# Tuning a nanobody against a Nitrosopumilus output domain-containing protein

Target, a Nitrosopumilus output domain-containing protein (possibly a single domain of it) from a Thermoprotei archaeon: MGLPTRARLVKEAVDEALSLFGPSVREVVYYHCEVKFGVKREEVVFRLGELMSCLEEIFSEASKVVERQILDRLSVKLKVDLKGRGLRELAEGLEELLASL

Starting nanobody (VHH): DVQLQASGGGSVQAGGSLRLSCVASQNINSFLFMGWYRQVPGSQRERVALIDRIGAIYAGSVEGRFTISRDNAKNSIYLQMNNLKPEDSAVYYCRAGSKDSYWGQGTQVTVSS

Here is the predicted structure of the unmutated complex.
């Protein structure tokens, strides 16, 4: 249980979006991020730009579909309008917001 | 493109209060957060308080004394600073966080003993 509220909401958005493609796909994404990018599962919420890089390596063009699922859930959970934005575009602001605690 | 106008700074004696205001030039619901930072000469800017649609977050040194709030209709945030101490003296900056960071021009707060 250790994540602050906002970090938990971001983690939930990512997990829910990845789970739409099956639990095996989600585990592959987390394994790939750790092995190729040095991003541990618990760090993913703080390193969404690197998550996007992982998604691009795994899914190529289909990574945009996964990204959209994440952004839709983030928009609902954080109550912010994210239309027209990408995960990389949001990574710095999210990192600042999550690190404040 | 986004402009932030901060105001409300001034001089007060220790134990006094001030209220800072920051007006954004566009709809603040599209920012991930807004907040107040402060800086003394020779130091890095430090985070004082952040606010988003979920709520407020405070630096430990100001918690219980400062209150951040937002008014969506006026595209504004505020910082109510109570029980001010000399170590709160700084230039205070408003920030809006999105894909880019937008900063207001500073407003000086001076707290005398």

The site comprised a target helix bearing E89, G93, L94, E96, L97 and S100, with L101 just beyond it, the loop from K79 to R85, and R6 on another helix. Numbering is sequential along each chain and follows no antibody scheme. All structures and binding outcomes here were predicted by computer, and none came from an assay.

Each round mutated the parent, meaning the best nanobody up to that point.

## 1. F33->Y and D52->E

In the parent, F33 of CDR1 rested on target G93, E96 and L97, while D52 of CDR2 formed a salt bridge with target R6. Predicted affinity fell steeply, and the variant could not be placed reliably. An added hydroxyl or a longer acid may have spoiled a close fit, but their effects were not separated.

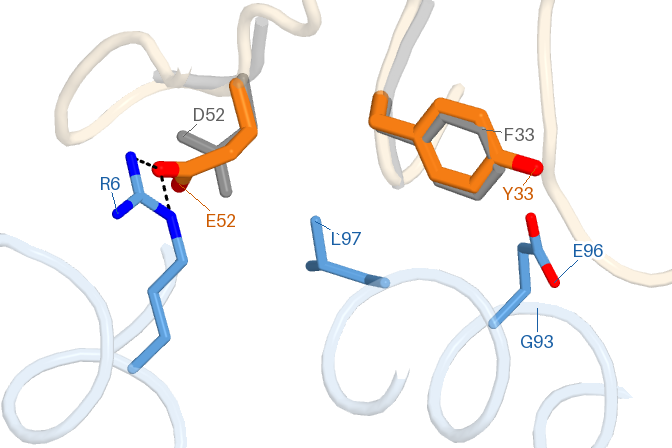
F33->Y and D52->E near target R6, G93, E96 and L97, with old side chains gray, new ones orange and target residues blue. These views use one predicted model apiece and draw its polar contacts as dashes; the text goes by what most predictions agree on, which may be fewer bonds.

## 2. L50->A and D52->Y

L50 of CDR2 only grazed target E96 and S100, whereas D52 paired with target R6. The variant was expected to be a much weaker binder. No dependable pose emerged. Losing the acid opposite R6 was a plausible cause, though trimming L50 could also have contributed.

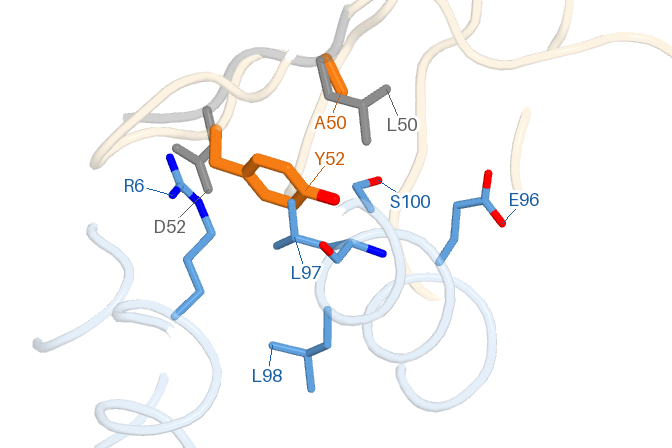
L50->A and D52->Y, overlaid on the parent's pose, near target R6, E96, L97 and S100.

## 3. K99->D

K99 of CDR3 lay against target E89. Reversing its charge sent predicted affinity far down. The new contacts were uncertain, but repulsion between the aspartate and target E89 was a likely explanation.

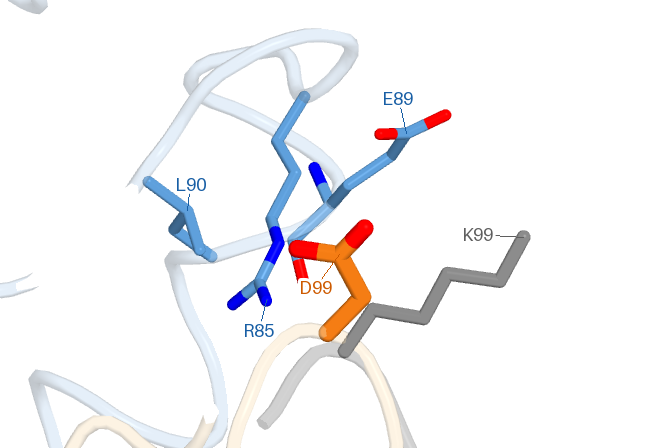
K99->D, overlaid on the parent's pose, beside target R85, E89 and L90.

## 4. L32->A and R53->Y

L32 of CDR1 sat on target G93 and L94, and R53 of CDR2 leaned on target K79. Predicted affinity dropped sharply, leaving no trustworthy model of the complex. Alanine may have left a gap over the helix, although the tyrosine's role could not be excluded.

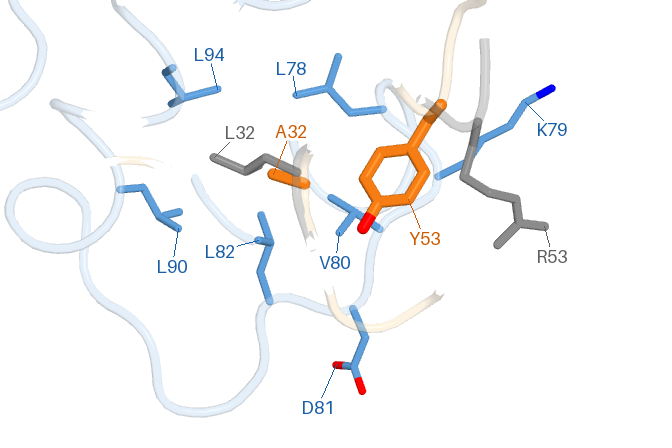
L32->A and R53->Y, overlaid on the parent's pose, with target L78 through L82, L90 and L94.

## 5. L32->Y

This mutation replaced only the leucine covering target G93 and L94. The result was expected to be a far weaker binder, and its position on the target was unresolved. Tyrosine was probably too bulky or too polar for this patch.

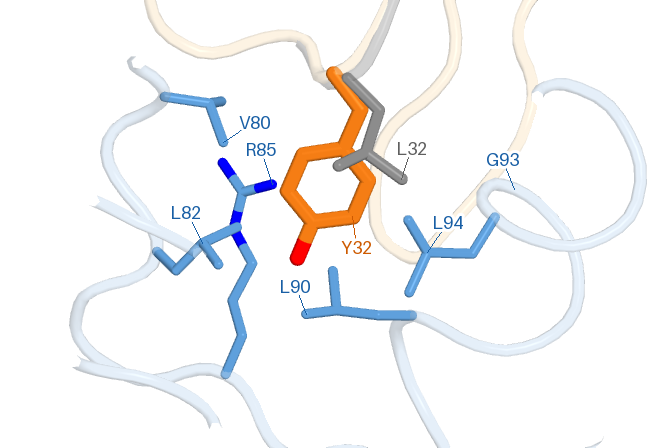
L32->Y, overlaid on the parent's pose, among target V80, L82, L90, G93 and L94.

## 6. S30->R

S30 of CDR1 used its backbone to hydrogen-bond with target R85. Predicted affinity rose, and the variant became the parent.

R30 kept that bond, packed against target D81, formed a salt bridge with it and hydrogen-bonded to the backbone of target K83. This broader contact with the loop apparently outweighed both the nearby positive charge of target R85 and a lost hydrogen bond between framework R47 and target S100.

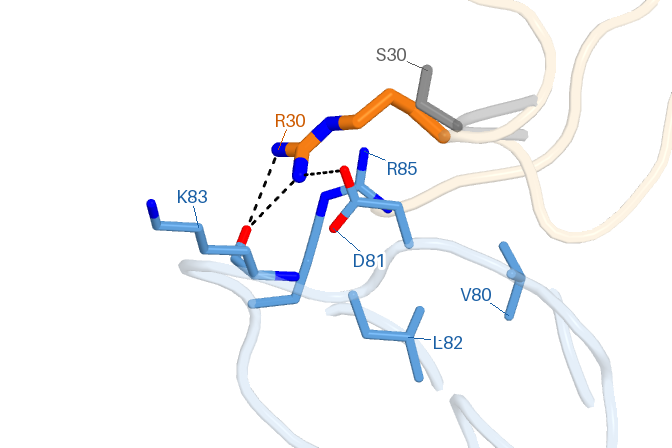
S30->R beside target D81, K83 and R85.

## 7. L32->F

With R30 now in place, the leucine over target G93 and L94 was exchanged for phenylalanine. Predicted affinity fell a long way, and no reliable pose was found. Since phenylalanine lacks tyrosine's hydroxyl, the size or rigid shape of the ring seemed the likelier problem for both aromatics.

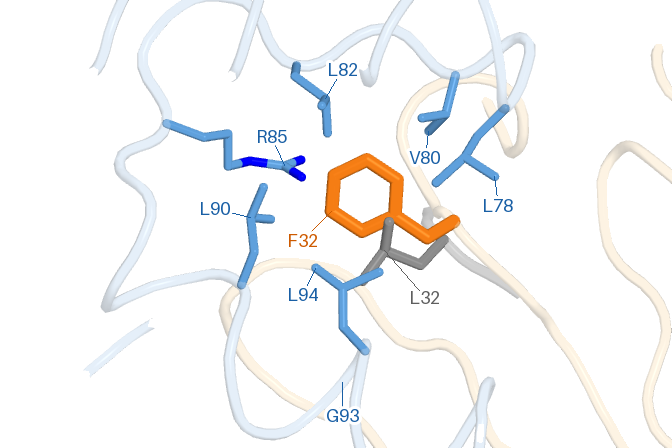
L32->F, overlaid on the parent's pose, among target V80, L82, L90, G93 and L94.

## 8. I57->Y

I57 of CDR2 touched target R6 and L101. With tyrosine there, the nanobody was expected to be a much weaker binder. Its contacts could not be established, so crowding by the large ring remained a guess.

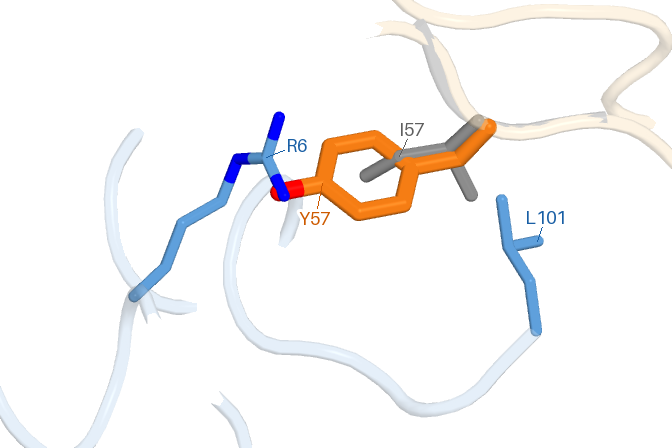
I57->Y, overlaid on the parent's pose, near target R6 and L101.

## 9. I54->L and G97->F

I54 of CDR2 lay against target R6 and L9, while G97 of CDR3 had no consistent contact with the target. The double mutant was expected to be a stronger binder, and both mutations were carried forward.

L54 met target R6 and K79, and F97 covered target E92 and G93. Nanobody L32 and L50 also reached target L97, and framework R47 settled against target E96, although nanobody N29 lost a backbone hydrogen bond with target D81. Glycine leaves a helix surface open to a flat ring, so covering target G93 may have helped, but neither mutation was tested alone.

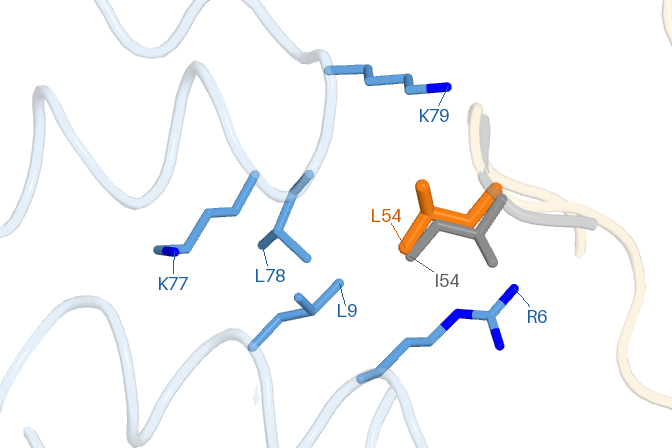
I54->L near target R6, L9, L78 and K79.

## 10. L54->R and G55->F

The parent's L54 contacted target R6 and K79, and the backbone of its G55 hydrogen-bonded to R6. Predicted affinity fell heavily, with no credible pose. Arginine may have been repelled by the basic neighbors, or phenylalanine may have disturbed a turn that suited glycine.

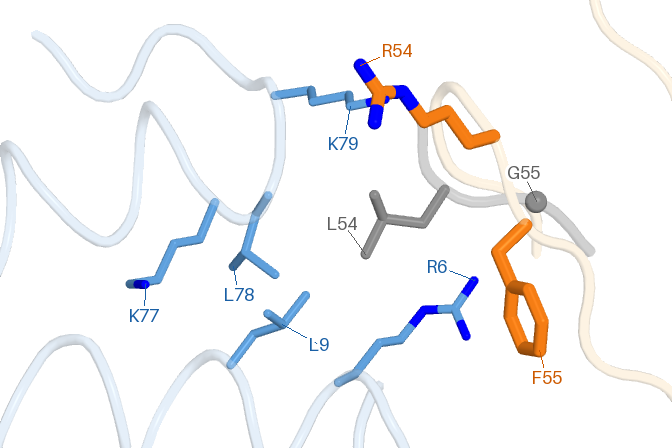
L54->R and G55->F, overlaid on the parent's pose, near target R6, L9 and K79.

## 11. R53->G and I57->S

R53 lay along target K79 and hydrogen-bonded to its backbone, while I57 touched target R6 and L101. Predicted affinity rose, and both mutations joined the parent.

G53 only brushed target L78 and K79. S57 stayed against target L101 and added a hydrogen bond to the backbone of target S100. Nanobody L50 and D52 also reached L101, and N29 regained its backbone bond to target D81, while framework R47 lost its contacts with target E96, including a salt bridge. Smaller side chains may have let CDR2 sit closer to the end of the helix, though the gain could be assigned only to the pair.

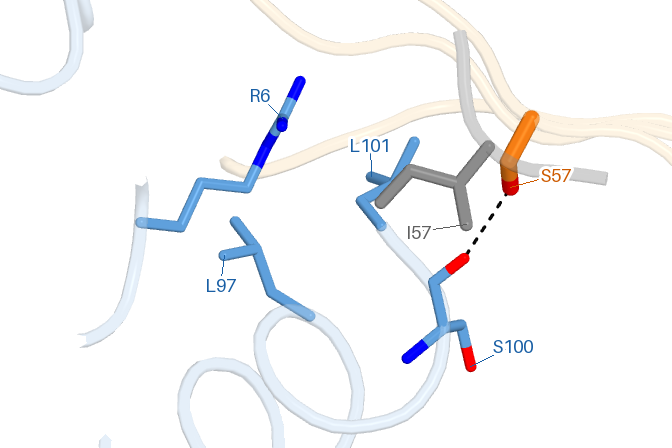
I57->S beside target R6, L97, S100 and L101.

## 12. L54->R

L54 now nestled against target R6, L78 and K79. Arginine alone was enough to make predicted affinity plunge. No pose was dependable, but a positive charge between target R6 and K79 was probably a poor substitute for nonpolar packing.

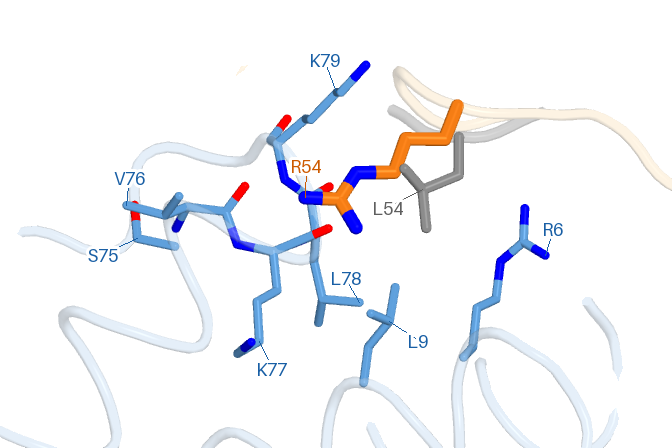
L54->R, overlaid on the parent's pose, near target R6, L9 and S75 through K79.

## 13. L54->R and S101->T

The same mutation beside target R6, L78 and K79 was combined with one at CDR3 residue S101, which had no lasting target contact. This variant was also expected to be a far weaker binder, and its placement was uncertain. Given round 12, the arginine probably explained the drop, and threonine did not offset it.

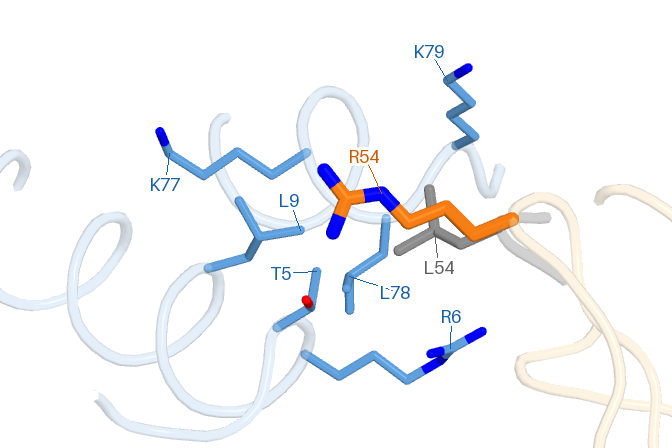
L54->R, overlaid on the parent's pose, with target T5, R6, L78 and K79.

## 14. D52->L and G53->Q

D52 held its salt bridge to target R6 and touched target L101, while G53 skimmed target L78 and K79. A large fall in predicted affinity followed, without a reliable pose. Every replacement of D52 had fared badly, suggesting that its short acidic side chain mattered, but each had come with a second mutation.

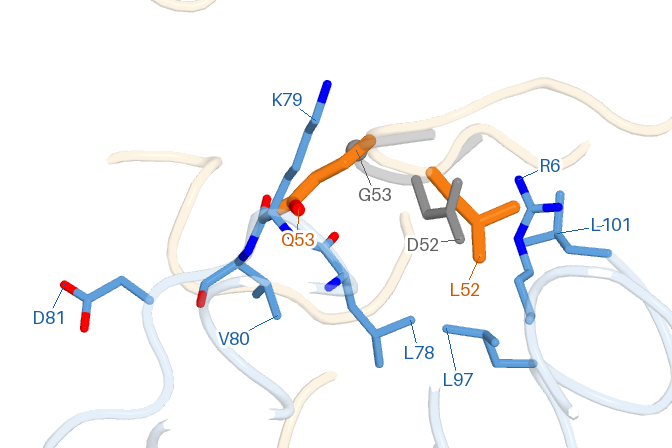
D52->L and G53->Q, overlaid on the parent's pose, near target R6, L78, K79 and L101.

## 15. L54->D

An acid replaced the leucine lying against target R6, L78 and K79. The nanobody was expected to be a much weaker binder.

D54 did form a salt bridge with target K79, but the leucine's packing disappeared. Nanobody L50 and D52 also lost contact with target L101, and S57 lost its bond to target S100. The charge pair apparently could not repay the lost fit across CDR2.

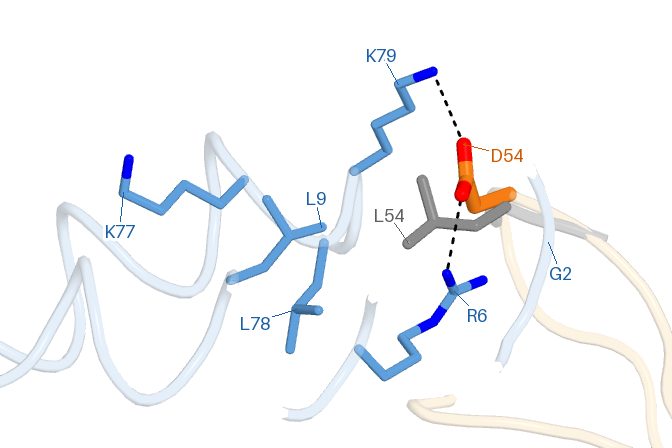
L54->D near target R6, L9, L78 and K79.

## 16. R30->T

R30 packed against target D81 and formed a salt bridge with it, besides hydrogen-bonding to target K83 and R85. Predicted affinity was essentially unchanged, and the parent was retained.

T30 kept the packing against D81 and the backbone bond to R85, while nanobody L50 and D52 gained contact with target S100 and L97, respectively. The salt bridge and the bond to K83 thus seemed dispensable, perhaps because the like charge near R85 disappeared with them.

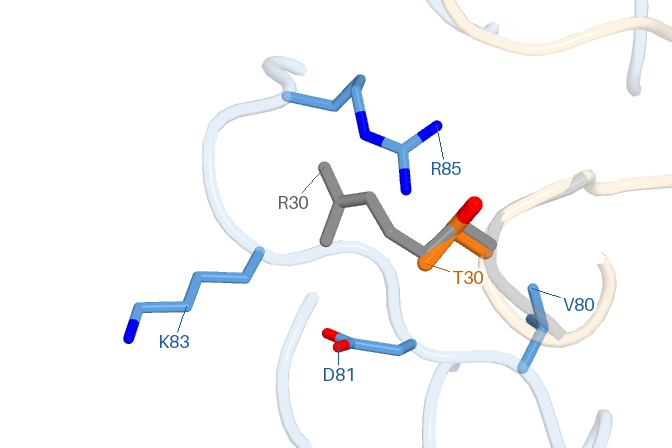
R30->T beside target V80, D81, K83 and R85.

## The final design and what the target favors

The best design came from round 11 and carried S30->R, R53->G, I54->L, I57->S and G97->F. Its interface was modelled with confidence, and it was expected to be a far stronger binder than the starting nanobody.

Final sequence: DVQLQASGGGSVQAGGSLRLSCVASQNINRFLFMGWYRQVPGSQRERVALIDGLGASYAGSVEGRFTISRDNAKNSIYLQMNNLKPEDSAVYYCRAFSKDSYWGQGTQVTVSS

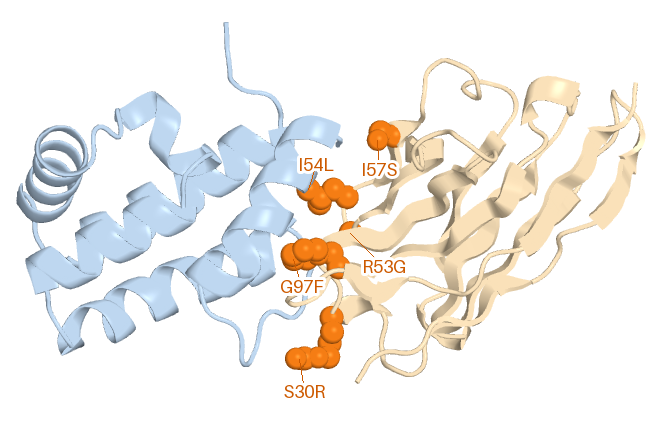
The final complex, with the target pale blue, the nanobody pale orange and side chains that differ from the start as orange spheres.

The predictions favored nonpolar cover for the target helix around G93 and L97, supplied by nanobody L32, F33 and F97. Polar contacts bordered it, with nanobody Y37 and R95 engaging target E96 and K99 lying against target E89. At the target loop, they favored backbone hydrogen bonds from nanobody positions 29 and 30, with either arginine or threonine at 30 packing against target D81.

In CDR2, the favored arrangement had aspartate at 52 facing target R6, an aliphatic side chain at 54 against target R6, L78 and K79, and small residues at 53 and 57, tested only together. The predictions argued against aromatics at nanobody positions 32 and 57, an acid at 99, and either charge at 54, even one that formed a salt bridge.